# Tuning a minibinder against a TfoX/Sxy family protein

The target was a TfoX/Sxy family protein from Alphaproteobacteria.

Target sequence: MAWQKSSPEVIAQFDGAVPSDSRVERRKMFGYPAAFVGGRLFASLYRDGIVLKLPAADRESLSREHGAKAFEPVPGRSMGEFLVLPKALVDDPAVLRKWLVRALDHVASLAGVKDGTARRKAGKSKSPARQKIRRRPARPG

Starting binder: SEAEAERFIRGMVRFMLKHQDQFENGEDLFRDVRTLAENMDGVDEDLTERVLEAAIEEAKPKFRAGMRRSLRRYRRERRRRQQ

Predicted complex (target, then binder):
Amino acid sequence: MAWQKSSPEVIAQFDGAVPSDSRVERRKMFGYPAAFVGGRLFASLYRDGIVLKLPAADRESLSREHGAKAFEPVPGRSMGEFLVLPKALVDDPAVLRKWLVRALDHVASLAGVKDGTARRKAGKSKSPARQKIRRRPARPG
Amino acid sequence: SEAEAERFIRGMVRFMLKHQDQFENGEDLFRDVRTLAENMDGVDEDLTERVLEAAIEEAKPKFRAGMRRSLRRYRRERRRRQQ
């Protein structure tokens, strides 16, 4: 495994395509630009590639249709559900963004992070995010 | 297998530690080791904790205090989830 800096081009491609979804945290992972949801990594640069955590069906389709390979930070050893996104898909901004959103949704689902979904957990004193629909609050009193 | 997952995660963490001078502080180093372990298939919370403990032992002294604070926080989070 050899550490090597990402090119400015792929950094710009990644940074421009990462969703501006409020659930997304952007931070470095071992010096590479990366994106997290619910504290879990869903996308990262590695050298000049972009790796995404995707469901098995998506990984199989990308492998079959575009020759995508499992992410192997050490030759012969793949990292979980991470796939290296083929350059042709990276080079198309709309396509890259689509796959980043797919990875975001997949990992958010695994982490139980959903936007705006009610959670029936601890007794309710924890998240009273009340946003009334409002009529102007013209109350007597 | 479990043994394969353990060998793999320990090898990757050792590589990160070989390059630990890239980090500004122990909290960042700890966080990245934790993120790697938590995203690796076959690595459960027990193995994650052991990997984090080993990383502290192998880290340079300047990082250890921050990493130990982070480990205490990780252990508290884990206990809370087990309730």

All structures and binding outcomes here were predicted by computer, and none was measured in the lab.

1. Changing arginine 31 to glycine in the binder's second helix was predicted to be damaging. Arg31 had packed against target Arg27 despite their like charges, whereas glycine made no lasting contact and the binder shifted. That packing may have outweighed the repulsion. The starting sequence remained the working design.

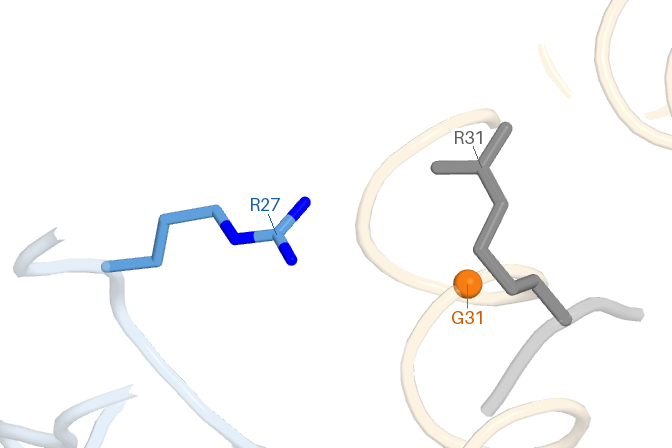
Arginine 31 to glycine beside target Arg27, with the old side chain in gray, the new in orange and target residues in blue. Only one of the repeated predictions is pictured each time, with dashes for its possible hydrogen bonds; the description keeps to bonds found in a majority of the models.

2. The calculation disfavored phenylalanine 15 to leucine, in the first helix, paired with arginine 31 to alanine. Leu15 kept target Met1 and Trp3 but lost Ala2 and Phe30, while Ala31 only grazed target Arg27. Both side chains had shrunk, and either could have been responsible.

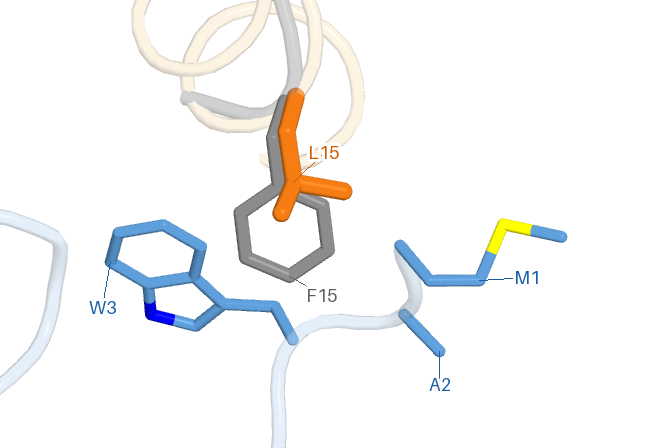
Phenylalanine 15 to leucine, with the old binder overlaid on the new pose, near target Met1, Ala2 and Trp3.

3. Methionine 16 to lysine with arginine 31 to lysine was also predicted to be damaging. Lys16 still met target Phe30 and Lys31 still met target Arg27, but the binder moved and its Phe15 left Phe30. A charge may have suited that aromatic surface less well than methionine did.

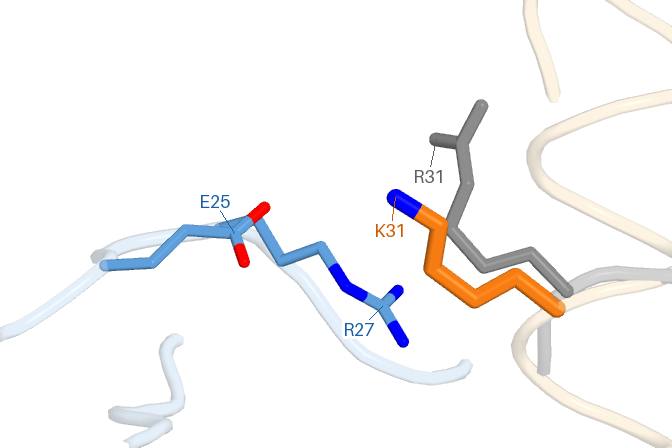
Arginine 31 to lysine near target Glu25 and Arg27.

4. Arginine 7 to tyrosine plus histidine 19 to phenylalanine, both in the first helix, was predicted to be advantageous. Tyr7 reached target Arg77, where the arginine had made no stable contact. His19 had only brushed target Phe30, but Phe19 nestled among Trp3, Phe30, Tyr32 and Tyr46, a natural setting for a hydrophobic ring. Binder Asp32 also gained a salt bridge to target Arg27. This mutant became the working design.

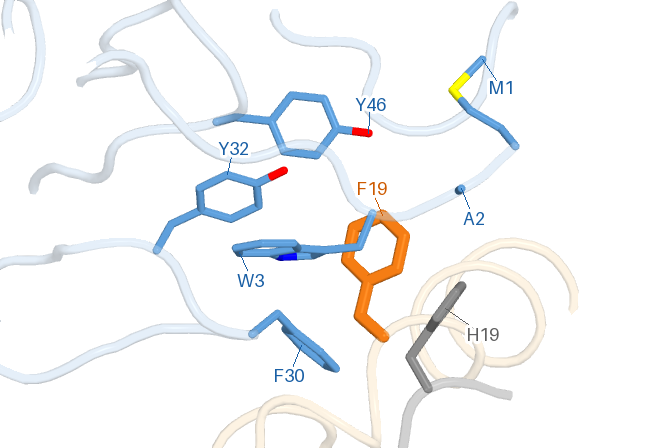
Histidine 19 to phenylalanine among target Trp3, Phe30, Tyr32 and Tyr46.

5. Phenylalanine 8 to glutamine with threonine 35 to phenylalanine was strongly disfavored by the calculation. Gln8 added a hydrogen bond to target Arg77, and Phe35 spread onto target Leu41, Met79 and Phe82. However, binder Phe15 lost target Val74 and binder Phe19 lost target Phe30, suggesting that the new contacts came at the expense of the first helix's fit.

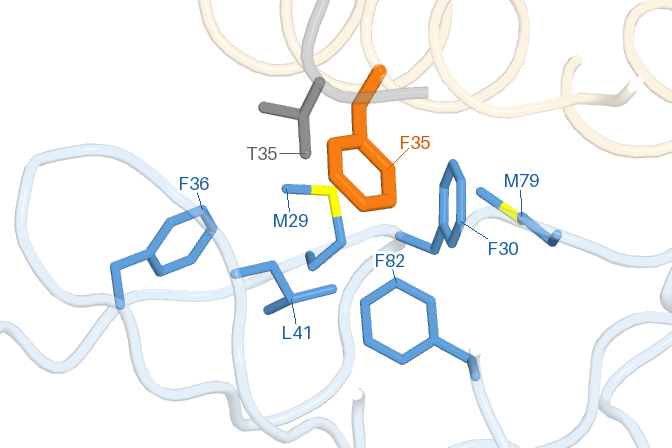
Threonine 35 to phenylalanine near target Met29, Leu41, Met79 and Phe82.

6. On its own, phenylalanine 19 to isoleucine was predicted to be damaging. Isoleucine hardly reached target Trp3 and Phe30, and lost Tyr32 and Tyr46 altogether. A short, branched side chain apparently could not span the aromatic cluster.

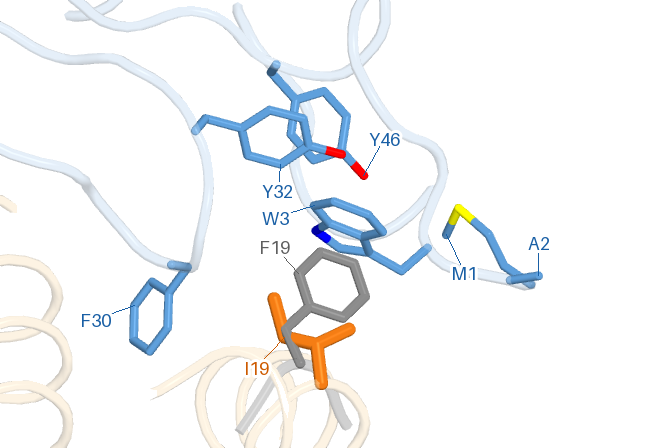
Isoleucine replacing phenylalanine 19 near target Trp3, Phe30, Tyr32 and Tyr46.

7. Arginine 31 to glutamate with aspartate 32 to phenylalanine was predicted to be severely damaging. Glu31 formed a salt bridge with target Arg27, but Phe32 gave up the aspartate's bridge to that residue and its hydrogen bond to the target's Phe30 backbone. The bridge had merely moved, and the lost hydrogen bond may have added to the cost.

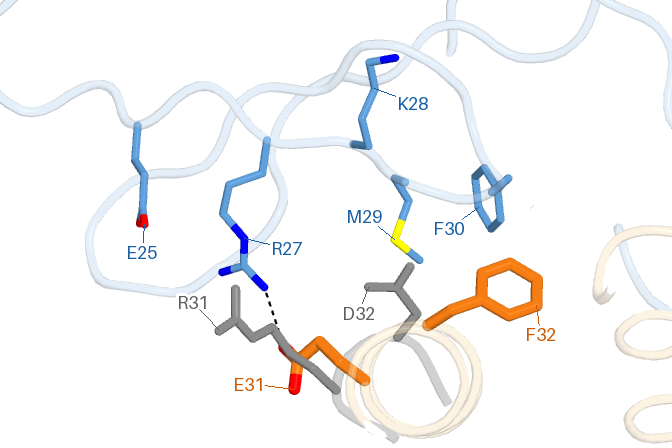
Arginine 31 to glutamate and aspartate 32 to phenylalanine beside target Arg27, Met29 and Phe30.

8. The calculation disfavored a mutant combining phenylalanine 15 to tyrosine, aspartate 32 to asparagine and leucine 36 to phenylalanine. Tyr15 slipped off target Pro73 and Val74. Neutral Asn32 hydrogen-bonded to the target backbone but lost the salt bridge, while Phe36 traded target Met29 and Phe30 for Pro73. No single mutation could be blamed.

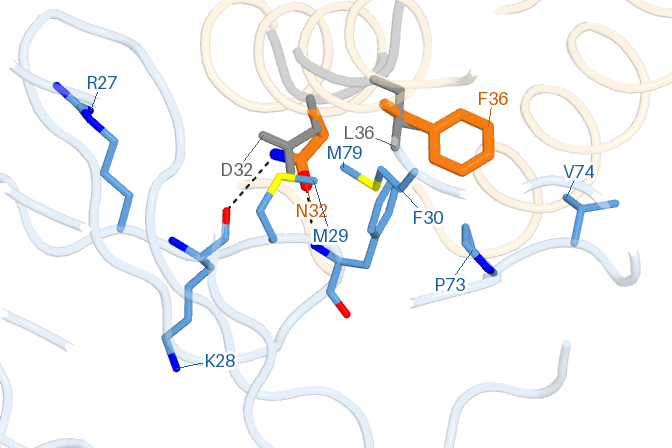
Aspartate 32 to asparagine and leucine 36 to phenylalanine near target Lys28, Phe30, Pro73 and Met79.

9. Phenylalanine 19 to methionine was predicted to be damaging. Methionine held on to target Trp3 and Phe30 but missed Tyr32 and Tyr46. With the rest of the interface unchanged, this pointed to the value of the ring's broad face.

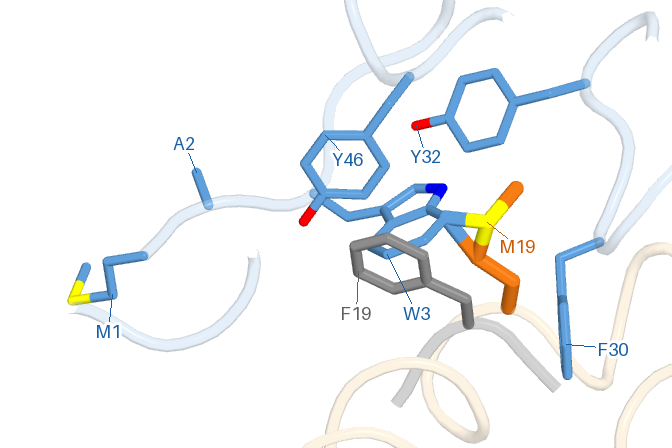
Methionine replacing phenylalanine 19 near target Trp3, Phe30, Tyr32 and Tyr46.

10. Aspartate 41 to serine, in the loop after the second helix, was favored by the calculation and joined the working design. Asp41 had just skimmed target Gly80, serine made no persistent contact, and binder Leu36 lost target Met29. The contacts did not explain the gain.

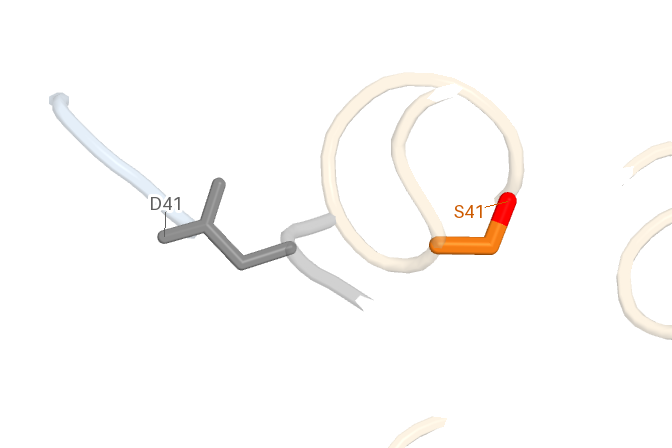
Aspartate 41 to serine, with the old binder overlaid on the new pose and no target residue near enough to show.

11. Methionine 16 to leucine was predicted to be highly damaging. Leucine still touched target Phe30, but the binder shifted, pulling its Met12 off target Arg77 and its Phe19 off target Tyr46. Methionine's flexible, unbranched chain may have let the helix settle better.

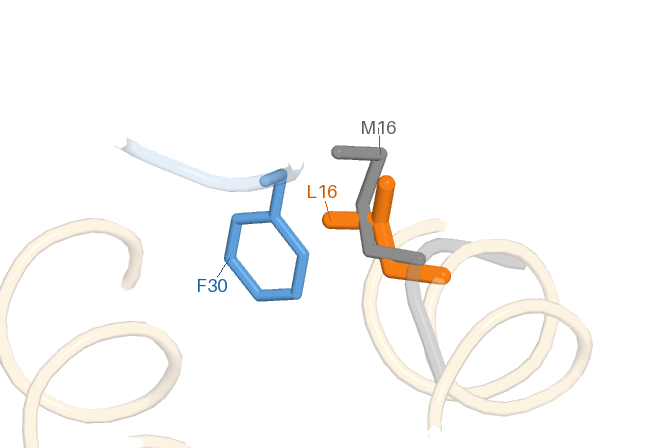
Methionine 16 to leucine beside target Phe30, with the old binder overlaid on the new pose.

12. Phenylalanine 15 to tyrosine with methionine 16 to valine was disfavored by the calculation. Tyr15 kept target Val74 but lost Pro73, and Val16 stayed against target Phe30. The target's Arg77 and Tyr46 lost the same partners as in the previous mutant, consistent with a preference for methionine at 16.

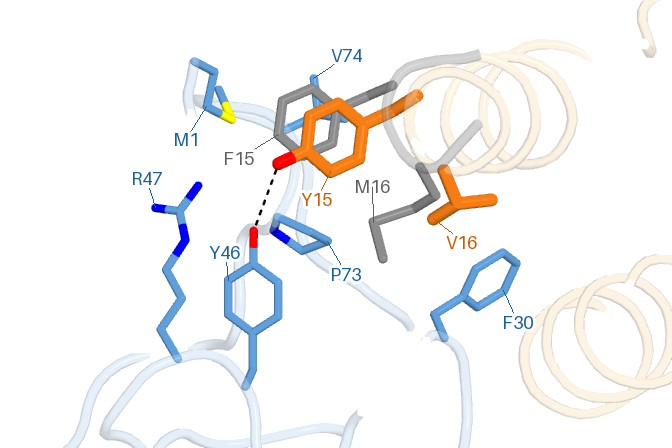
Phenylalanine 15 to tyrosine and methionine 16 to valine near target Phe30, Pro73 and Val74.

13. Glutamine 22 to arginine, late in the first helix, was predicted to be very damaging. Both side chains packed against target Trp3. Binder Met12 lost target Arg77 while binder Leu36 regained target Met29, small changes that left so large a drop unexplained.

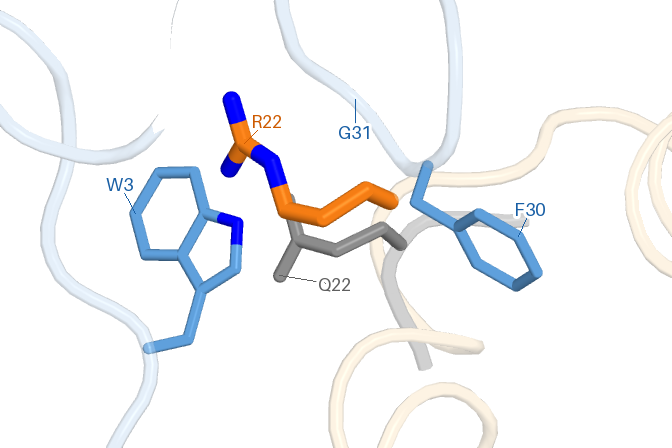
Glutamine 22 to arginine near target Trp3, Phe30 and Gly31.

14. The calculation strongly disfavored glycine 11 to tryptophan with glutamine 22 to tryptophan. Trp11 gained packing against target Met1 and Val74, but binder Phe15 lost target Pro73 and Val74. Trp22 left target Trp3 and only brushed the target's tail. The added bulk seemed to displace existing contacts.

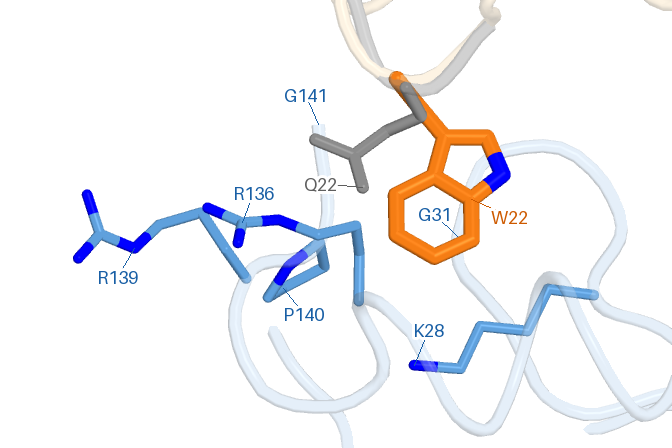
Glutamine 22 to tryptophan, with the old binder overlaid on the new pose, near target Arg136 and Pro140.

15. Phenylalanine 19 to leucine with threonine 35 to valine was predicted to be severely damaging. Val35 added target Phe36 to threonine's contacts with Met29 and Leu41. Leu19 failed to reach target Tyr46, like isoleucine and methionine before it, making the missing ring a plausible contributor.

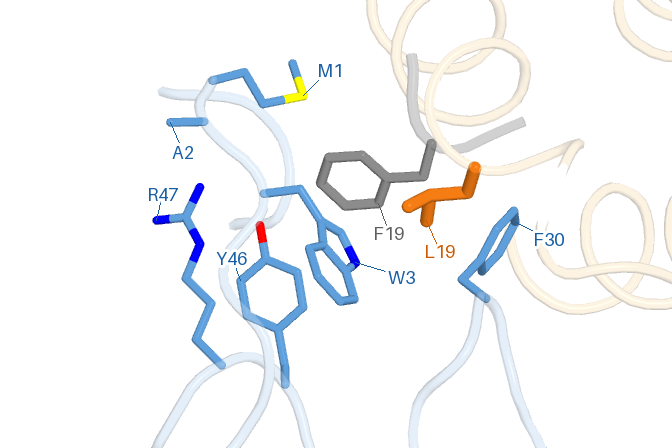
Leucine replacing phenylalanine 19 near target Trp3, Phe30 and Tyr46.

16. Phenylalanine 19 to tyrosine with phenylalanine 23 to glutamate was predicted to be advantageous. Tyr19 kept a ring against target Trp3 and Phe30 and, though it left Tyr46, added a hydrogen bond to Arg47. Glu23, in the loop between the helices, still packed on target Phe30 and now hydrogen-bonded to its backbone. Together these may have outweighed the loss of binder Asp32's salt bridge. Both mutations entered the working design.

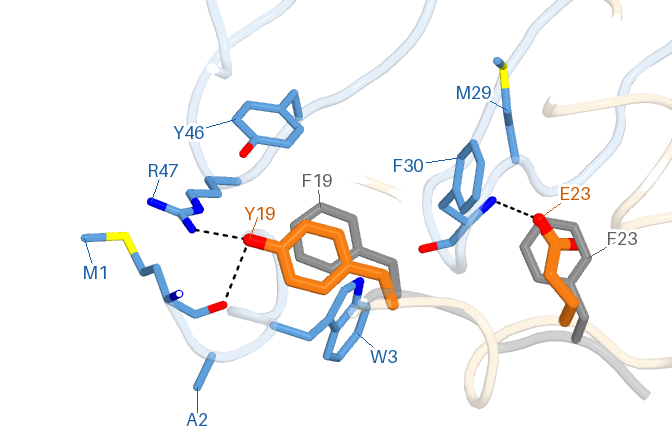
Phenylalanine 19 to tyrosine and phenylalanine 23 to glutamate, with the old binder overlaid on the new pose, near target Trp3, Phe30 and Arg47.

17. A mutant with methionine 12 to tryptophan, glutamate 23 to methionine and methionine 40 to glutamine was heavily disfavored by the calculation. Trp12 spread across the target from Phe71 to Met79, while Gln40 remained peripheral. Met23 lost the hydrogen bond to the target's Phe30 backbone, and binder Tyr19 switched its bond from target Arg47 to Tyr46. Extra packing apparently did not compensate.

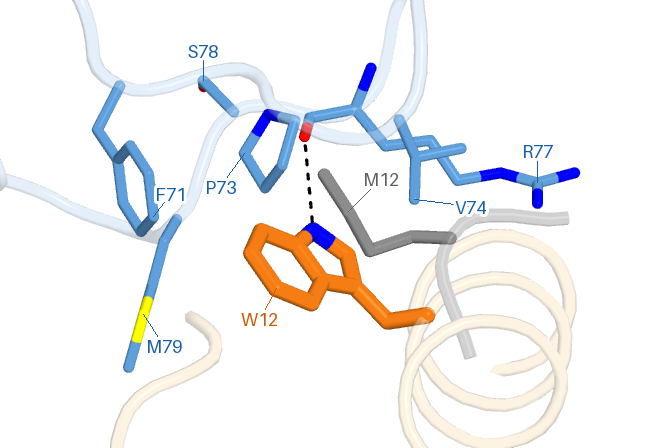
Methionine 12 to tryptophan near target Phe71, Pro73, Arg77 and Met79.

18. Lysine 18 to glutamate, threonine 35 to isoleucine and serine 41 to aspartate were together favored by the calculation. Glu18 packed against target Met1, which lysine had only grazed, and hydrophobic Ile35 added target Phe36 to Met29 and Leu41. In the shifted pose, the restored Asp41 hydrogen-bonded to target Arg77, Ser78 and Gly80, suggesting that its value depended on context. The credit could not be divided, and all three joined the working design.

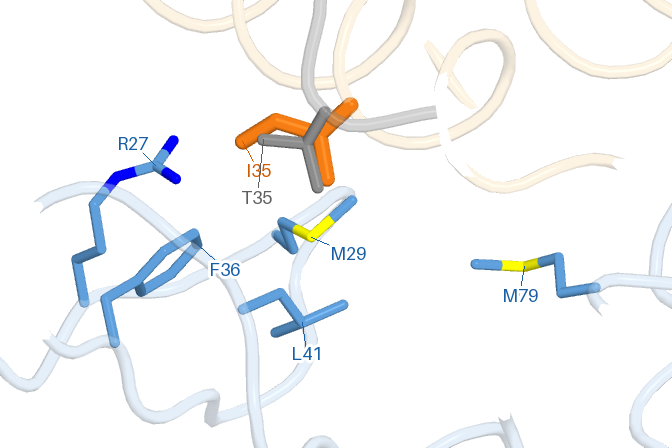
Threonine 35 to isoleucine among target Met29, Phe36 and Leu41.

19. Arginine 31 to proline with methionine 40 to glutamate was predicted to be highly damaging. Pro31 lost target Arg27 and Phe36, and proline tends to disrupt helices. Met40 had by now settled against target Pro73, Val74, Arg77 and Met79, a largely hydrophobic surface that charged Glu40 abandoned.

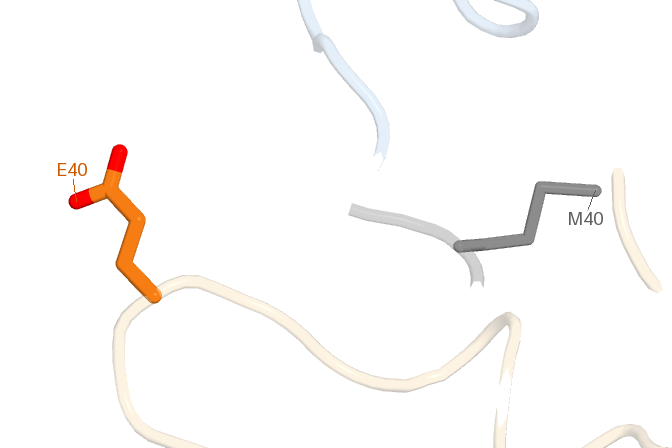
Methionine 40 to glutamate, with the old binder overlaid on the new pose and no target residue near enough to show.

Mutant 18 was the best design overall, predicted to be far better than the start and to form a confidently modelled interface.

Final binder: SEAEAEYFIRGMVRFMLEYQDQEENGEDLFRDVRILAENMDGVDEDLTERVLEAAIEEAKPKFRAGMRRSLRRYRRERRRRQQ

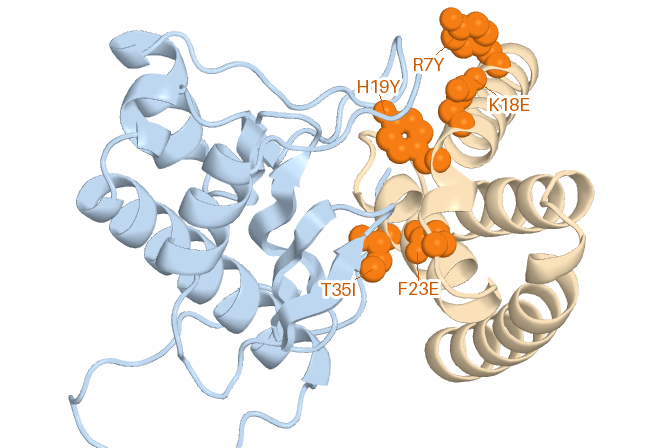
The final complex, with the target in pale blue, the binder in pale orange and side chains that differ from the start as orange spheres.

## What this target wants from a binder

The predictions favored aromatic packing from the first helix. The clearest case was a ring at binder position 19, among target Trp3, Phe30, Tyr32 and Tyr46, with tyrosine also hydrogen-bonding to Tyr46 and Arg47. Phenylalanine at 15 linked target Phe30 with Pro73 and Val74. Methionine at 16 and glutamine at 22 were preferred to the alternatives tried.

Further along the binder, the favored design used Glu23 and Asp32 to hydrogen-bond to the target's Phe30 backbone. Medium-sized hydrophobic side chains at 35, 36 and 40 covered target Met29, Leu41 and Met79, while Asn39 and Asp41 bonded to target Lys53 and the loop around Ser78.

The predictions argued against aliphatic side chains at binder position 19 and against replacing Arg31, despite its like-charged neighbor on the target. Mutants with bulky rings at 11, 12, 22, 32, 35 or 36 were also disfavored, though each carried other mutations. New contacts tended to be favored only when the aromatic packing and backbone hydrogen bonds around target Phe30 survived.